The target is a putative pterin-4-alpha-carbinolamine dehydratase: MKTLTEEQIKERLEKLEYWDLEEGFLVTSLDFKDFADAFAMMTRIAFEAEALQHHPEWSNVYNNLTIRLNTHDADGITEKDFKLATRIEEIIKG

The starting binder is a nanobody, numbered sequentially along its chain: QVQLQESGGGLVQAGGSLRLSCTTSGFSLTFKVTSWFRQAPGEEREFVGAIRSEGGSTDYADSVKGRFTISRDNAKNTFYLQMNSLKTEDTAVYYCAAHYKKSAPPGDEDSYPYWGQGTQVTVSS

Structure prediction before any mutation:
């Protein structure tokens, strides 16, 4: 599993609309209308994460869903992180 | 799709006030940064001000500090530009813009994927 360089991460992030780099993680914080919408989105993401066999660190408080992506075994950010991040953006955009 | 729409533009006397609104349509998340830009005839579009959803911190161009105030209505996912003490040089088309990235610089217009169509503000002397 190969970690991406800082240059590769920056280039990829410019193509993404929702993600930032924070302390070695791709991070997004999503504020929905209410809890039901946040949980529904979380559920859709869970199925995609399982299909990719790559799972986020995430938390949900009422209408907020915070998602953090990183490849722990590689101690860095890898292609798996960007694949999931991209898929999540596709889900958000419909 | 998320879309932005400005309203509240019009003709106003110098020294007067006007409030612009920016509303969203479609499924939308709360934007992380929302901002106003303006473009006078024959000029480049310029940053007016921005507000962040977290903490509510604001940034303003020097030319409008103390006269303009940006605010948001969390319940409606709508944000506003209150313009007071208007001057003829404030005449411009005003645009709202927004993005979902926490770290994007508020004054960098190229970082905004979502824009309204603009509303005309004309300040007469």
């Amino acid at each position: 599993m190969k970690t991406l360089t800082e240059e590769q991460i920056k280039e990829r992030l410019e193509k993404l609309e929702y993600w930032d780099l924070e302390e070695g993680f791709l991070v997004t914080s999503l504020d929905f209308k209410d809890f039901a919408d946040a949980f529904a989105m979380m559920t859709r993401i869970a199925f995609e994460a399982e299909a990719l066999q790559h799972h986020p660190e995430w938390s949900n408080v009422y209408n907020n869903l915070t998602i953090r992506l990183n490849t722990h075994d590689a101690d860095g950010i890898t292609e798996k992180d960007f694949k999931l991040a991209t898929r999540i953006e596709e889900i958000i955009k419909g | 799709q998320v879309q932005l729409q400005e309203s509240g533009g019009g003709l106003v006397q110098a020294g007067g006030s006007l409030r612009l609104s920016c509303t969203t349509s479609g499924f939308s998340l709360t934007f992380k940064v929302t901002s106003w830009f303006r473009q006078a005839p024959g000029e480049e579009r310029e940053f007016v001000g921005a507000i962040r959803s977290e903490g509510g911190s604001t940034d303003y161009a020097d030319s409008v500090k103390g006269r303009f105030t940006i605010s948001r209505d969390n319940a409606k996912n709508t944000f506003y530009l209150q313009m007071n003490s208007l001057k003829t040089e404030d005449t411009a088309v005003y645009y709202c813009a927004a993005h979902y990235k926490k770290s994007a610089p508020p004054g960098d217009e190229d970082s905004y994927p979502y824009w309204g169509q603009g509303t005309q503000v004309t300040v007469s002397s």

Every structure and outcome described here is a computed prediction, not a measurement.

Is predicted binding preserved, improved or reduced following p.Leu29Val/p.Lys101Arg in the binder?

Improved. In CDR3, Arg101 keeps the lysine's hydrogen bonds to the backbone of target Leu13 and Leu16 and adds one to Trp19, plausibly because its guanidinium group can reach several carbonyls at once. In CDR1, the smaller Val29 leaves target Tyr18 but still rests on Leu30 and Phe32. Neither substitution can be credited alone, and both enter the baseline, the best design so far.

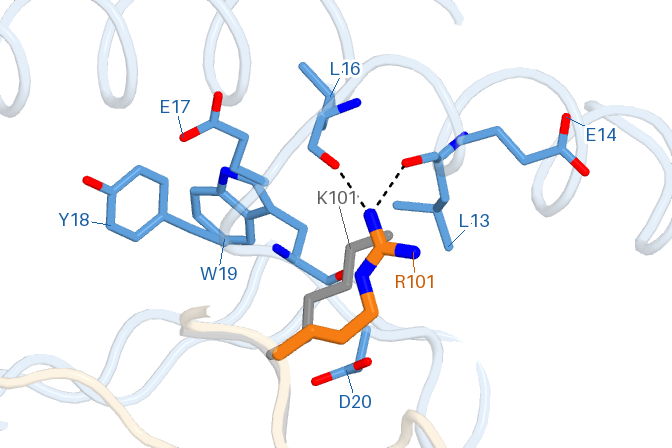
The p.Lys101Arg site near target Leu13, Leu16 and Trp19, with the old side chain gray, the new one orange and target residues blue. Here and below, any dashes link polar atoms that lie close in one sampled model; the text follows the consensus of the predictions, so the two can differ.

Is p.Ser28Pro/p.Lys102Arg a neutral change as far as modelled binding goes?

Yes, roughly neutral. In CDR1, Pro28 trades serine's hydrogen bond to the backbone of target Ile92 for nonpolar contact with that residue. In CDR3, Arg102 keeps its backbone hydrogen bond to target Asp20 but lacks the lysine's salt bridge to Glu22. These differences may be small or may cancel. The baseline stays.

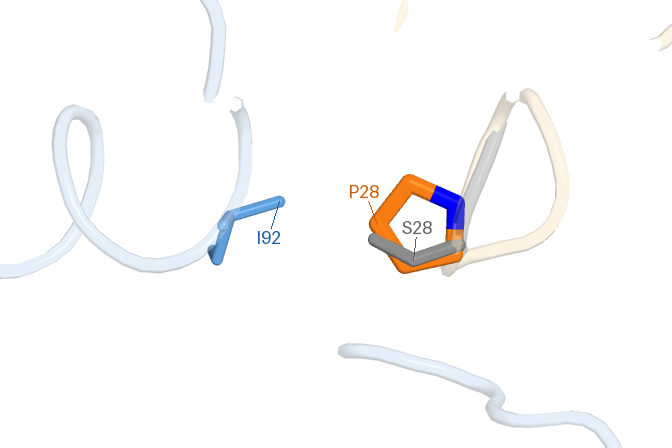
The p.Ser28Pro site beside target Ile92.

How is p.Ser28Pro/p.Tyr100Asn predicted to alter the interaction between binder and target?

The interaction is diminished. Pro28 again leans on target Ile92. In CDR3, Asn100 hydrogen-bonds to target Glu17 and Tyr18, but the aromatic ring that lay against Tyr18 is gone, and binder Thr30 and Arg101 each lose a hydrogen bond to the target backbone. New polar contacts seem a poor exchange for that ring, and the pair is dropped.

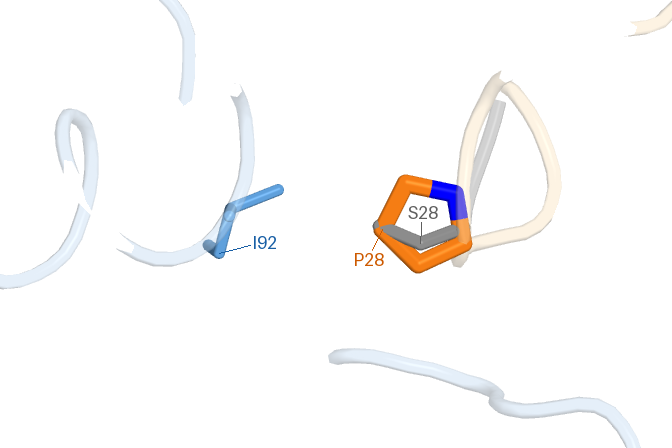
Target Ile92 next to p.Ser28Pro.

If p.Tyr100Asn/p.Lys102Arg were made, would predicted binding suffer?

Yes, severely. Arg102 retains the lysine's contacts with target Asp20 and Glu22, while Asn100 meets target Tyr18 with a much smaller side chain. Binder Pro113 also comes away from target Glu17. Since Arg102 was tolerated in an earlier pair, suspicion falls on losing the tyrosine. Neither substitution is kept.

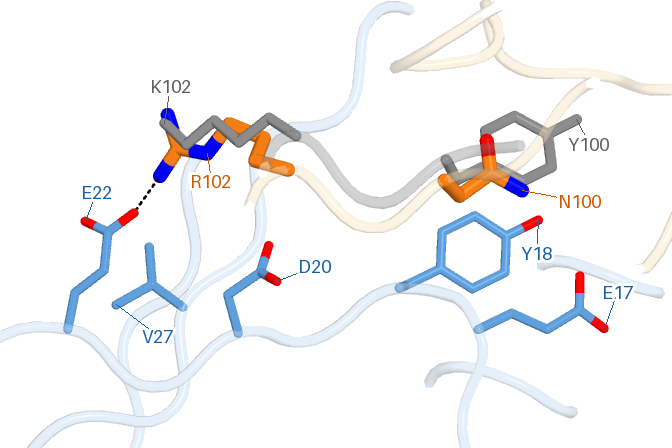
The p.Tyr100Asn/p.Lys102Arg sites with target Glu17, Tyr18, Asp20 and Glu22.

Is p.Arg101Trp/p.Tyr114Ile expected to render the nanobody less effective at binding?

Yes, far less effective. The model cannot place this variant reliably, so its contacts are unknown. In the baseline, Arg101 hydrogen-bonds to the backbone of three target residues, and Tyr114, also in CDR3, hydrogen-bonds to target Glu17. Tryptophan has only one side-chain donor and isoleucine none, which may explain the result. The baseline stands.

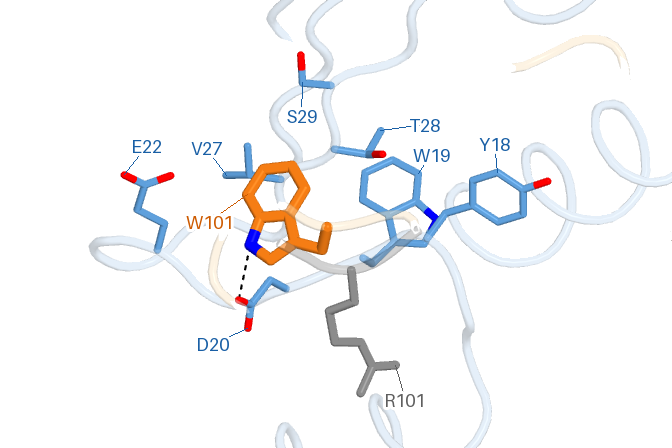
The p.Arg101Trp site with target Tyr18, Trp19 and Asp20.

Following p.Lys102Arg/p.Glu109Pro, is computed binding preserved, improved or reduced?

Preserved, more or less. Arg102 holds target Asp20 through its backbone and gives up the salt bridge to Glu22, suggesting that this bridge matters little. Position 109 in CDR3 makes no lasting contact with the target as either glutamate or proline. The baseline is unchanged.

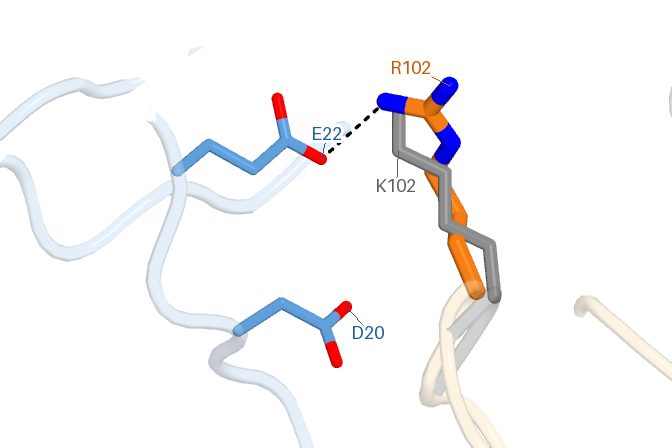
The p.Lys102Arg site with target Asp20 and Glu22.

Is p.Ser28Pro/p.Ala104Lys neutral for predicted binding?

No, it is beneficial. Where Ala104 in CDR3 had no stable partner, lysine forms a salt bridge with Glu14 on a target helix. Pro28 sits against target Ile92, and binder Arg101 settles onto target Leu13, Glu17 and Tyr18 while losing its bond to Leu16. Extra positive charge probably suits this acidic stretch, although Lys104 is not tested alone. Both substitutions join the baseline.

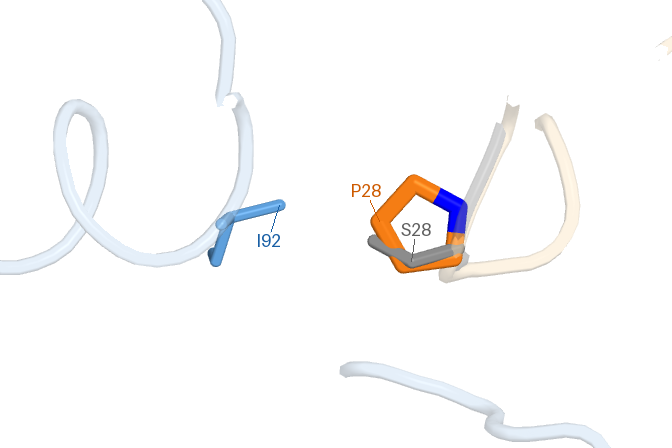
The p.Ser28Pro substitution, shown with target Ile92.

What does p.Tyr100Asn/p.Arg101Lys do to the modelled interaction?

It greatly diminishes it. Lys101 hydrogen-bonds to the backbone of target Leu13 and Leu16, but lacks the arginine's bond to Trp19, its salt bridge with Asp20 and its broad packing. Binder Lys102 and Ser103 also lose contacts with target Asp20. A new hydrogen bond from Asn100 to target Glu17 apparently cannot compensate, and the pair is discarded.

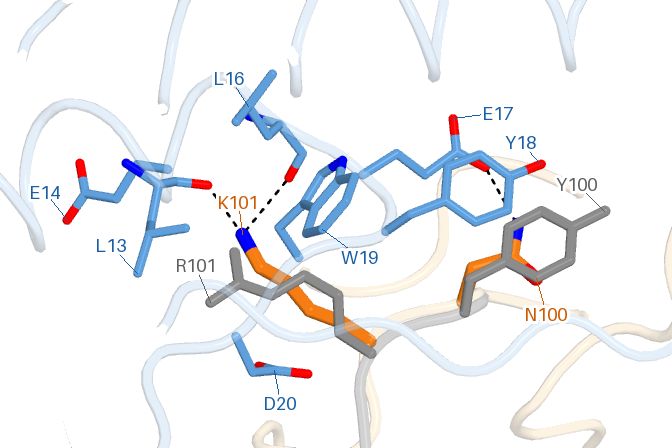
The p.Tyr100Asn/p.Arg101Lys sites with target Leu13, Glu17, Tyr18, Trp19 and Asp20.

Would binding be expected to suffer with p.Tyr100Phe/p.Lys102Leu?

Yes, it would. Phe100 still lies against target Tyr18, but Leu102 only grazes target Asp20, without the lysine's backbone hydrogen bond. The cost could come from putting a nonpolar residue beside an acidic surface, from removing the tyrosine hydroxyl, or from both. The baseline stays.

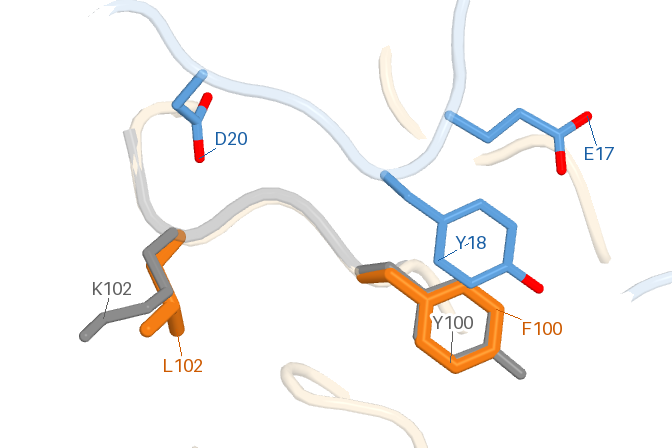
The p.Tyr100Phe/p.Lys102Leu sites with target Glu17, Tyr18 and Asp20.

Does p.Glu54His/p.Tyr100Arg make the binder less effective in the prediction?

Yes, much less effective. His54 removes a CDR2 negative charge near target Asp31, and Arg100 gains a salt bridge with target Glu17, both attractive on paper. However, binder Val29 stops packing against target Leu30, Asp31 and Phe32, even as it gains a backbone hydrogen bond and binder Phe27 finds new contacts. This CDR1 rearrangement may outweigh the better charge pairing. Neither substitution is retained.

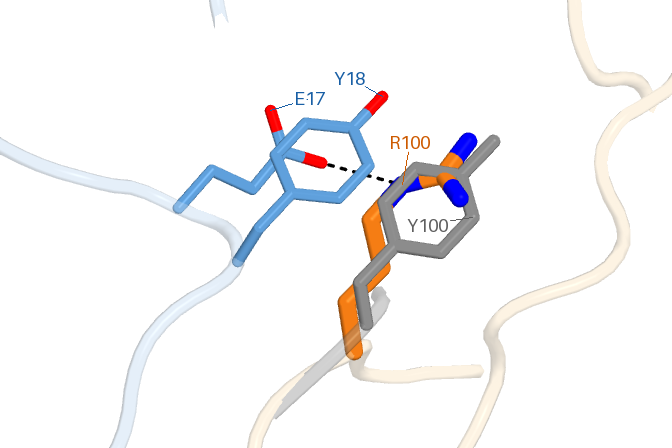
The p.Tyr100Arg site with target Glu17 and Tyr18.

Does p.Val29Leu/p.Arg101Lys preserve, improve or reduce predicted binding?

It reduces it sharply. This trial restores two starting residues. Leu29 reaches target Ile92 while binder Pro28 loses it, as though the two compete for room. Lys101 makes three hydrogen bonds to the target backbone, yet packs less widely than arginine and has no salt bridge to target Asp20, so arginine may offer more than hydrogen bonds. Val29 and Arg101 remain.

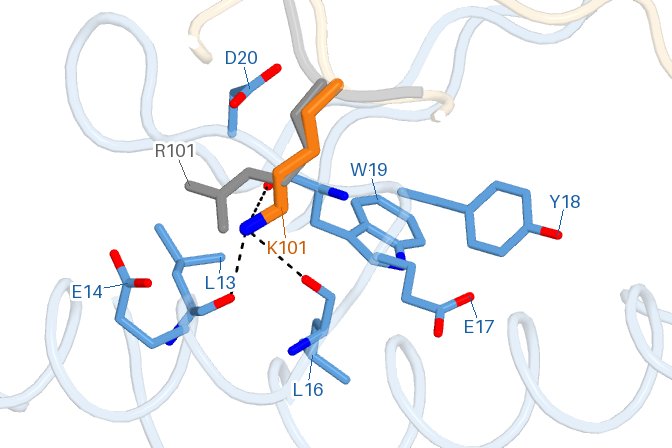
The p.Arg101Lys site with target Leu13, Leu16, Trp19 and Asp20.

As far as computed binding goes, is p.Val29Tyr/p.Thr30His neutral?

No, it is highly detrimental. Thr30 hydrogen-bonds to the backbone of Asp31 on a target strand, whereas His30 hardly reaches that residue. Tyr29 leaves target Tyr18 and Asp31 and touches Ile92, which binder Pro28 again loses. The bulkier pair probably keeps CDR1 from lying close along the strand, and it is not carried forward.

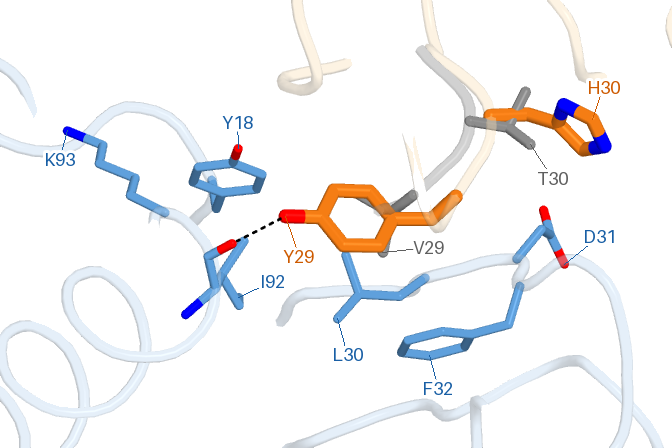
The p.Val29Tyr/p.Thr30His sites with target Leu30, Asp31, Phe32 and Ile92.

How does p.Tyr100Trp/p.Pro113Ala alter the predicted interaction?

The interaction is much diminished. Trp100 contacts target Glu17 and Tyr18 and hydrogen-bonds to the latter. But Ala113 scarcely meets target Glu17, where the proline used to rest, and binder Arg101, Ser103 and Tyr114 each lose a packing contact. Either the larger ring or the loss of proline's rigidity could unsettle CDR3. The baseline holds.

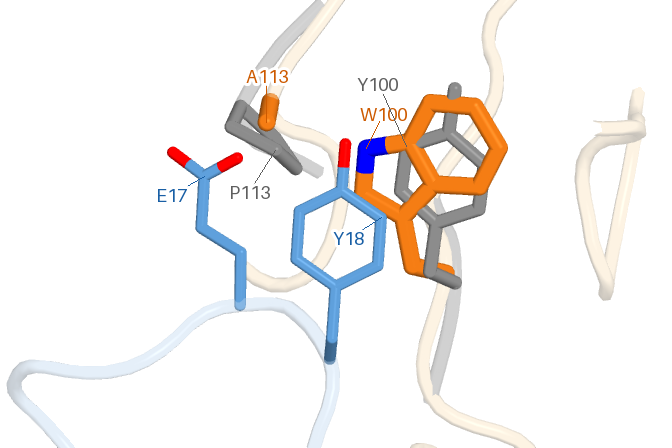
The p.Tyr100Trp/p.Pro113Ala sites with target Glu17 and Tyr18.

If p.Tyr100Asn/p.Lys102Arg were made on the present baseline, would modelled binding suffer?

Yes, binding would suffer. Asn100 touches and hydrogen-bonds to target Tyr18, while Arg102 exchanges the backbone bond to target Asp20 for a salt bridge with Glu22. Once more, polar contacts do not appear to replace the tyrosine ring. The contacts do not explain why the penalty is smaller than on the earlier baseline. The pair is set aside.

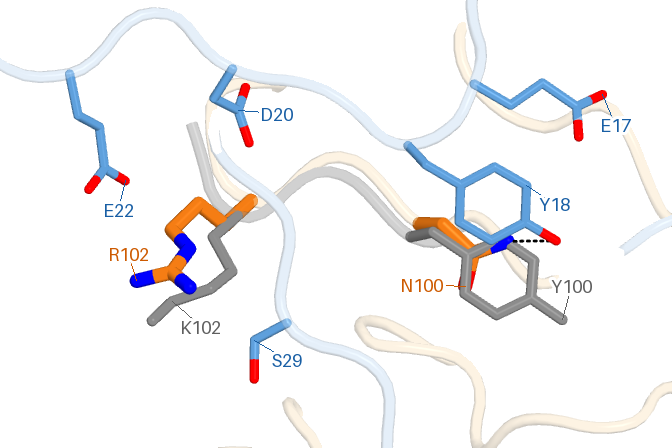
Target Tyr18, Asp20 and Glu22 around p.Tyr100Asn/p.Lys102Arg.

Is the binder predicted to be less effective with p.Tyr100Trp/p.Tyr114Glu?

Yes, by a wide margin. Trp100 stays against target Tyr18, but Glu114 loses both the hydrogen bond and the packing that tyrosine made with target Glu17. Its negative charge is probably unwelcome near that glutamate too, though the tryptophan may share the blame. Both tyrosines stay.

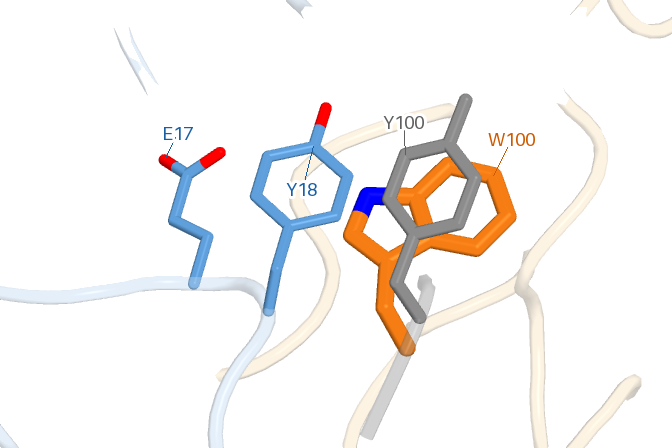
The p.Tyr100Trp site with target Glu17 and Tyr18.

Is expected binding preserved, improved or reduced after p.Tyr100Trp/p.Arg101Pro?

Greatly reduced. Proline has neither a hydrogen-bond donor nor a charge, so the arginine's bonds to target Leu13, Trp19 and Asp20 vanish. Binder Lys102 and Ser103 lose contacts with target Asp20 as well. Trp100 still meets target Tyr18, which suggests that much of the damage lies in the network around position 101. The baseline is unchanged.

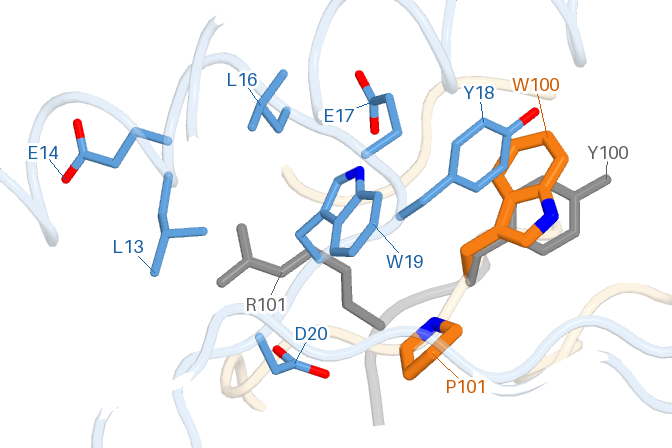
The p.Tyr100Trp/p.Arg101Pro sites with target Leu13, Tyr18, Trp19 and Asp20.

Is p.Pro28Ile/p.Glu109Pro a neutral change for binding in the model?

No, it is beneficial. Proline touched only target Ile92, whereas Ile28 also reaches Leu30 and Phe32. Binder Phe27 now lies against target Phe32, Met41 and Ile92. This larger hydrophobic cluster seems to outweigh losses nearby, including the salt bridge from binder Lys32 to target Asp31. Pro109 has no consistent target contact, though it might affect loop shape. Both substitutions enter the baseline.

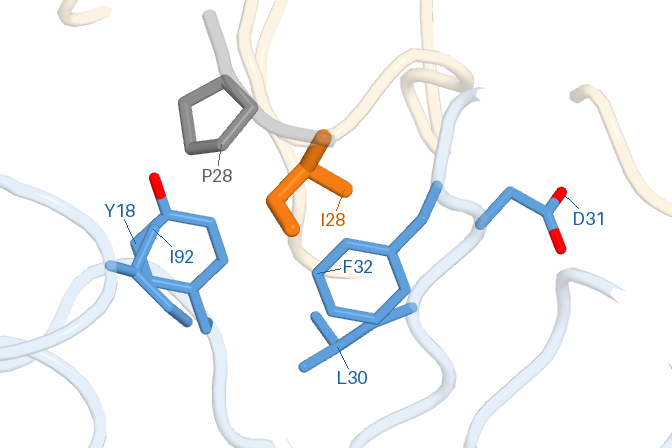
The p.Pro28Ile site with target Leu30, Phe32 and Ile92.

How does p.Ile28Tyr/p.Lys104Tyr change the computed interaction?

It is strongly diminished. Tyr28 contacts target Phe32, Asp37, Met41 and Ile92, apparently displacing binder Phe27 from its hydrophobic patch. Tyr104 merely brushes target Leu13 and Glu14, and the lysine's salt bridge is gone. Crowding and lost charge may both contribute, and neither substitution is kept.

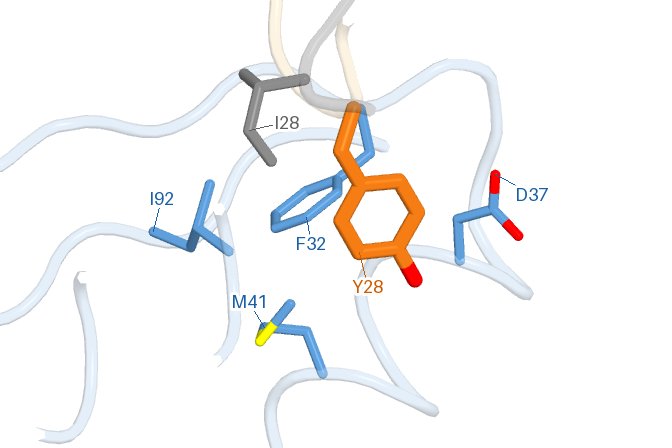
The p.Ile28Tyr site with target Phe32, Asp37, Met41 and Ile92, the old binder laid onto the new pose.

The best design overall carries p.Ser28Ile/p.Leu29Val/p.Lys101Arg/p.Ala104Lys/p.Glu109Pro and is predicted to bind far better than the starting nanobody, with a confidently modelled interface.

Its sequence is: QVQLQESGGGLVQAGGSLRLSCTTSGFIVTFKVTSWFRQAPGEEREFVGAIRSEGGSTDYADSVKGRFTISRDNAKNTFYLQMNSLKTEDTAVYYCAAHYRKSKPPGDPDSYPYWGQGTQVTVSS

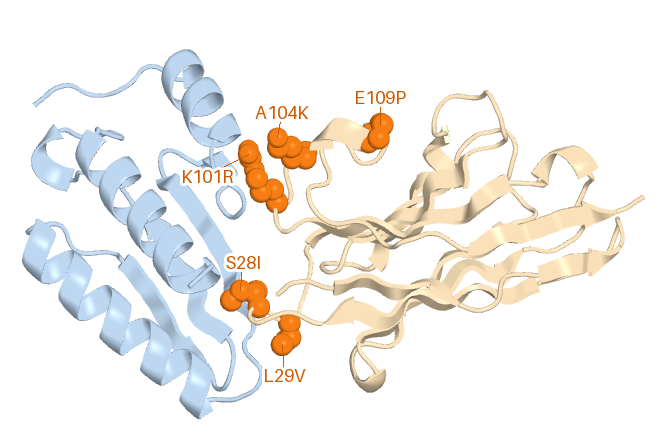
The whole final complex, with the target pale blue, the binder pale orange and side chains that differ from the start as orange spheres.

The predictions favor a binder that matches two different surfaces. Against the target's acidic stretch from Leu13 to Glu22, they favor a positively charged CDR3 tip: Arg101 to bond with the target backbone and Asp20, Lys104 to pair with target Glu14, and lysine or arginine at 102, which holds target Asp20 alongside binder Ser103. They also favor Tyr100 against target Tyr18, and Pro113 and Tyr114 against target Glu17.

Against the hydrophobic patch of target Leu30, Phe32, Met41 and Ile92, they favor a CDR1 with Phe27 followed by compact, branched side chains: Ile28, Val29 and Thr30, the last two hydrogen-bonding to target Asp31.

Because the substitutions come in pairs, these individual preferences are inferences. With that caution, the predictions argue against bulky aromatic residues at binder positions 28 to 30, removing positive charge at 101, 102 or 104, giving up the contacts at 113 and 114, and replacing Tyr100 or Arg101, even when the replacement offers a new hydrogen bond or salt bridge.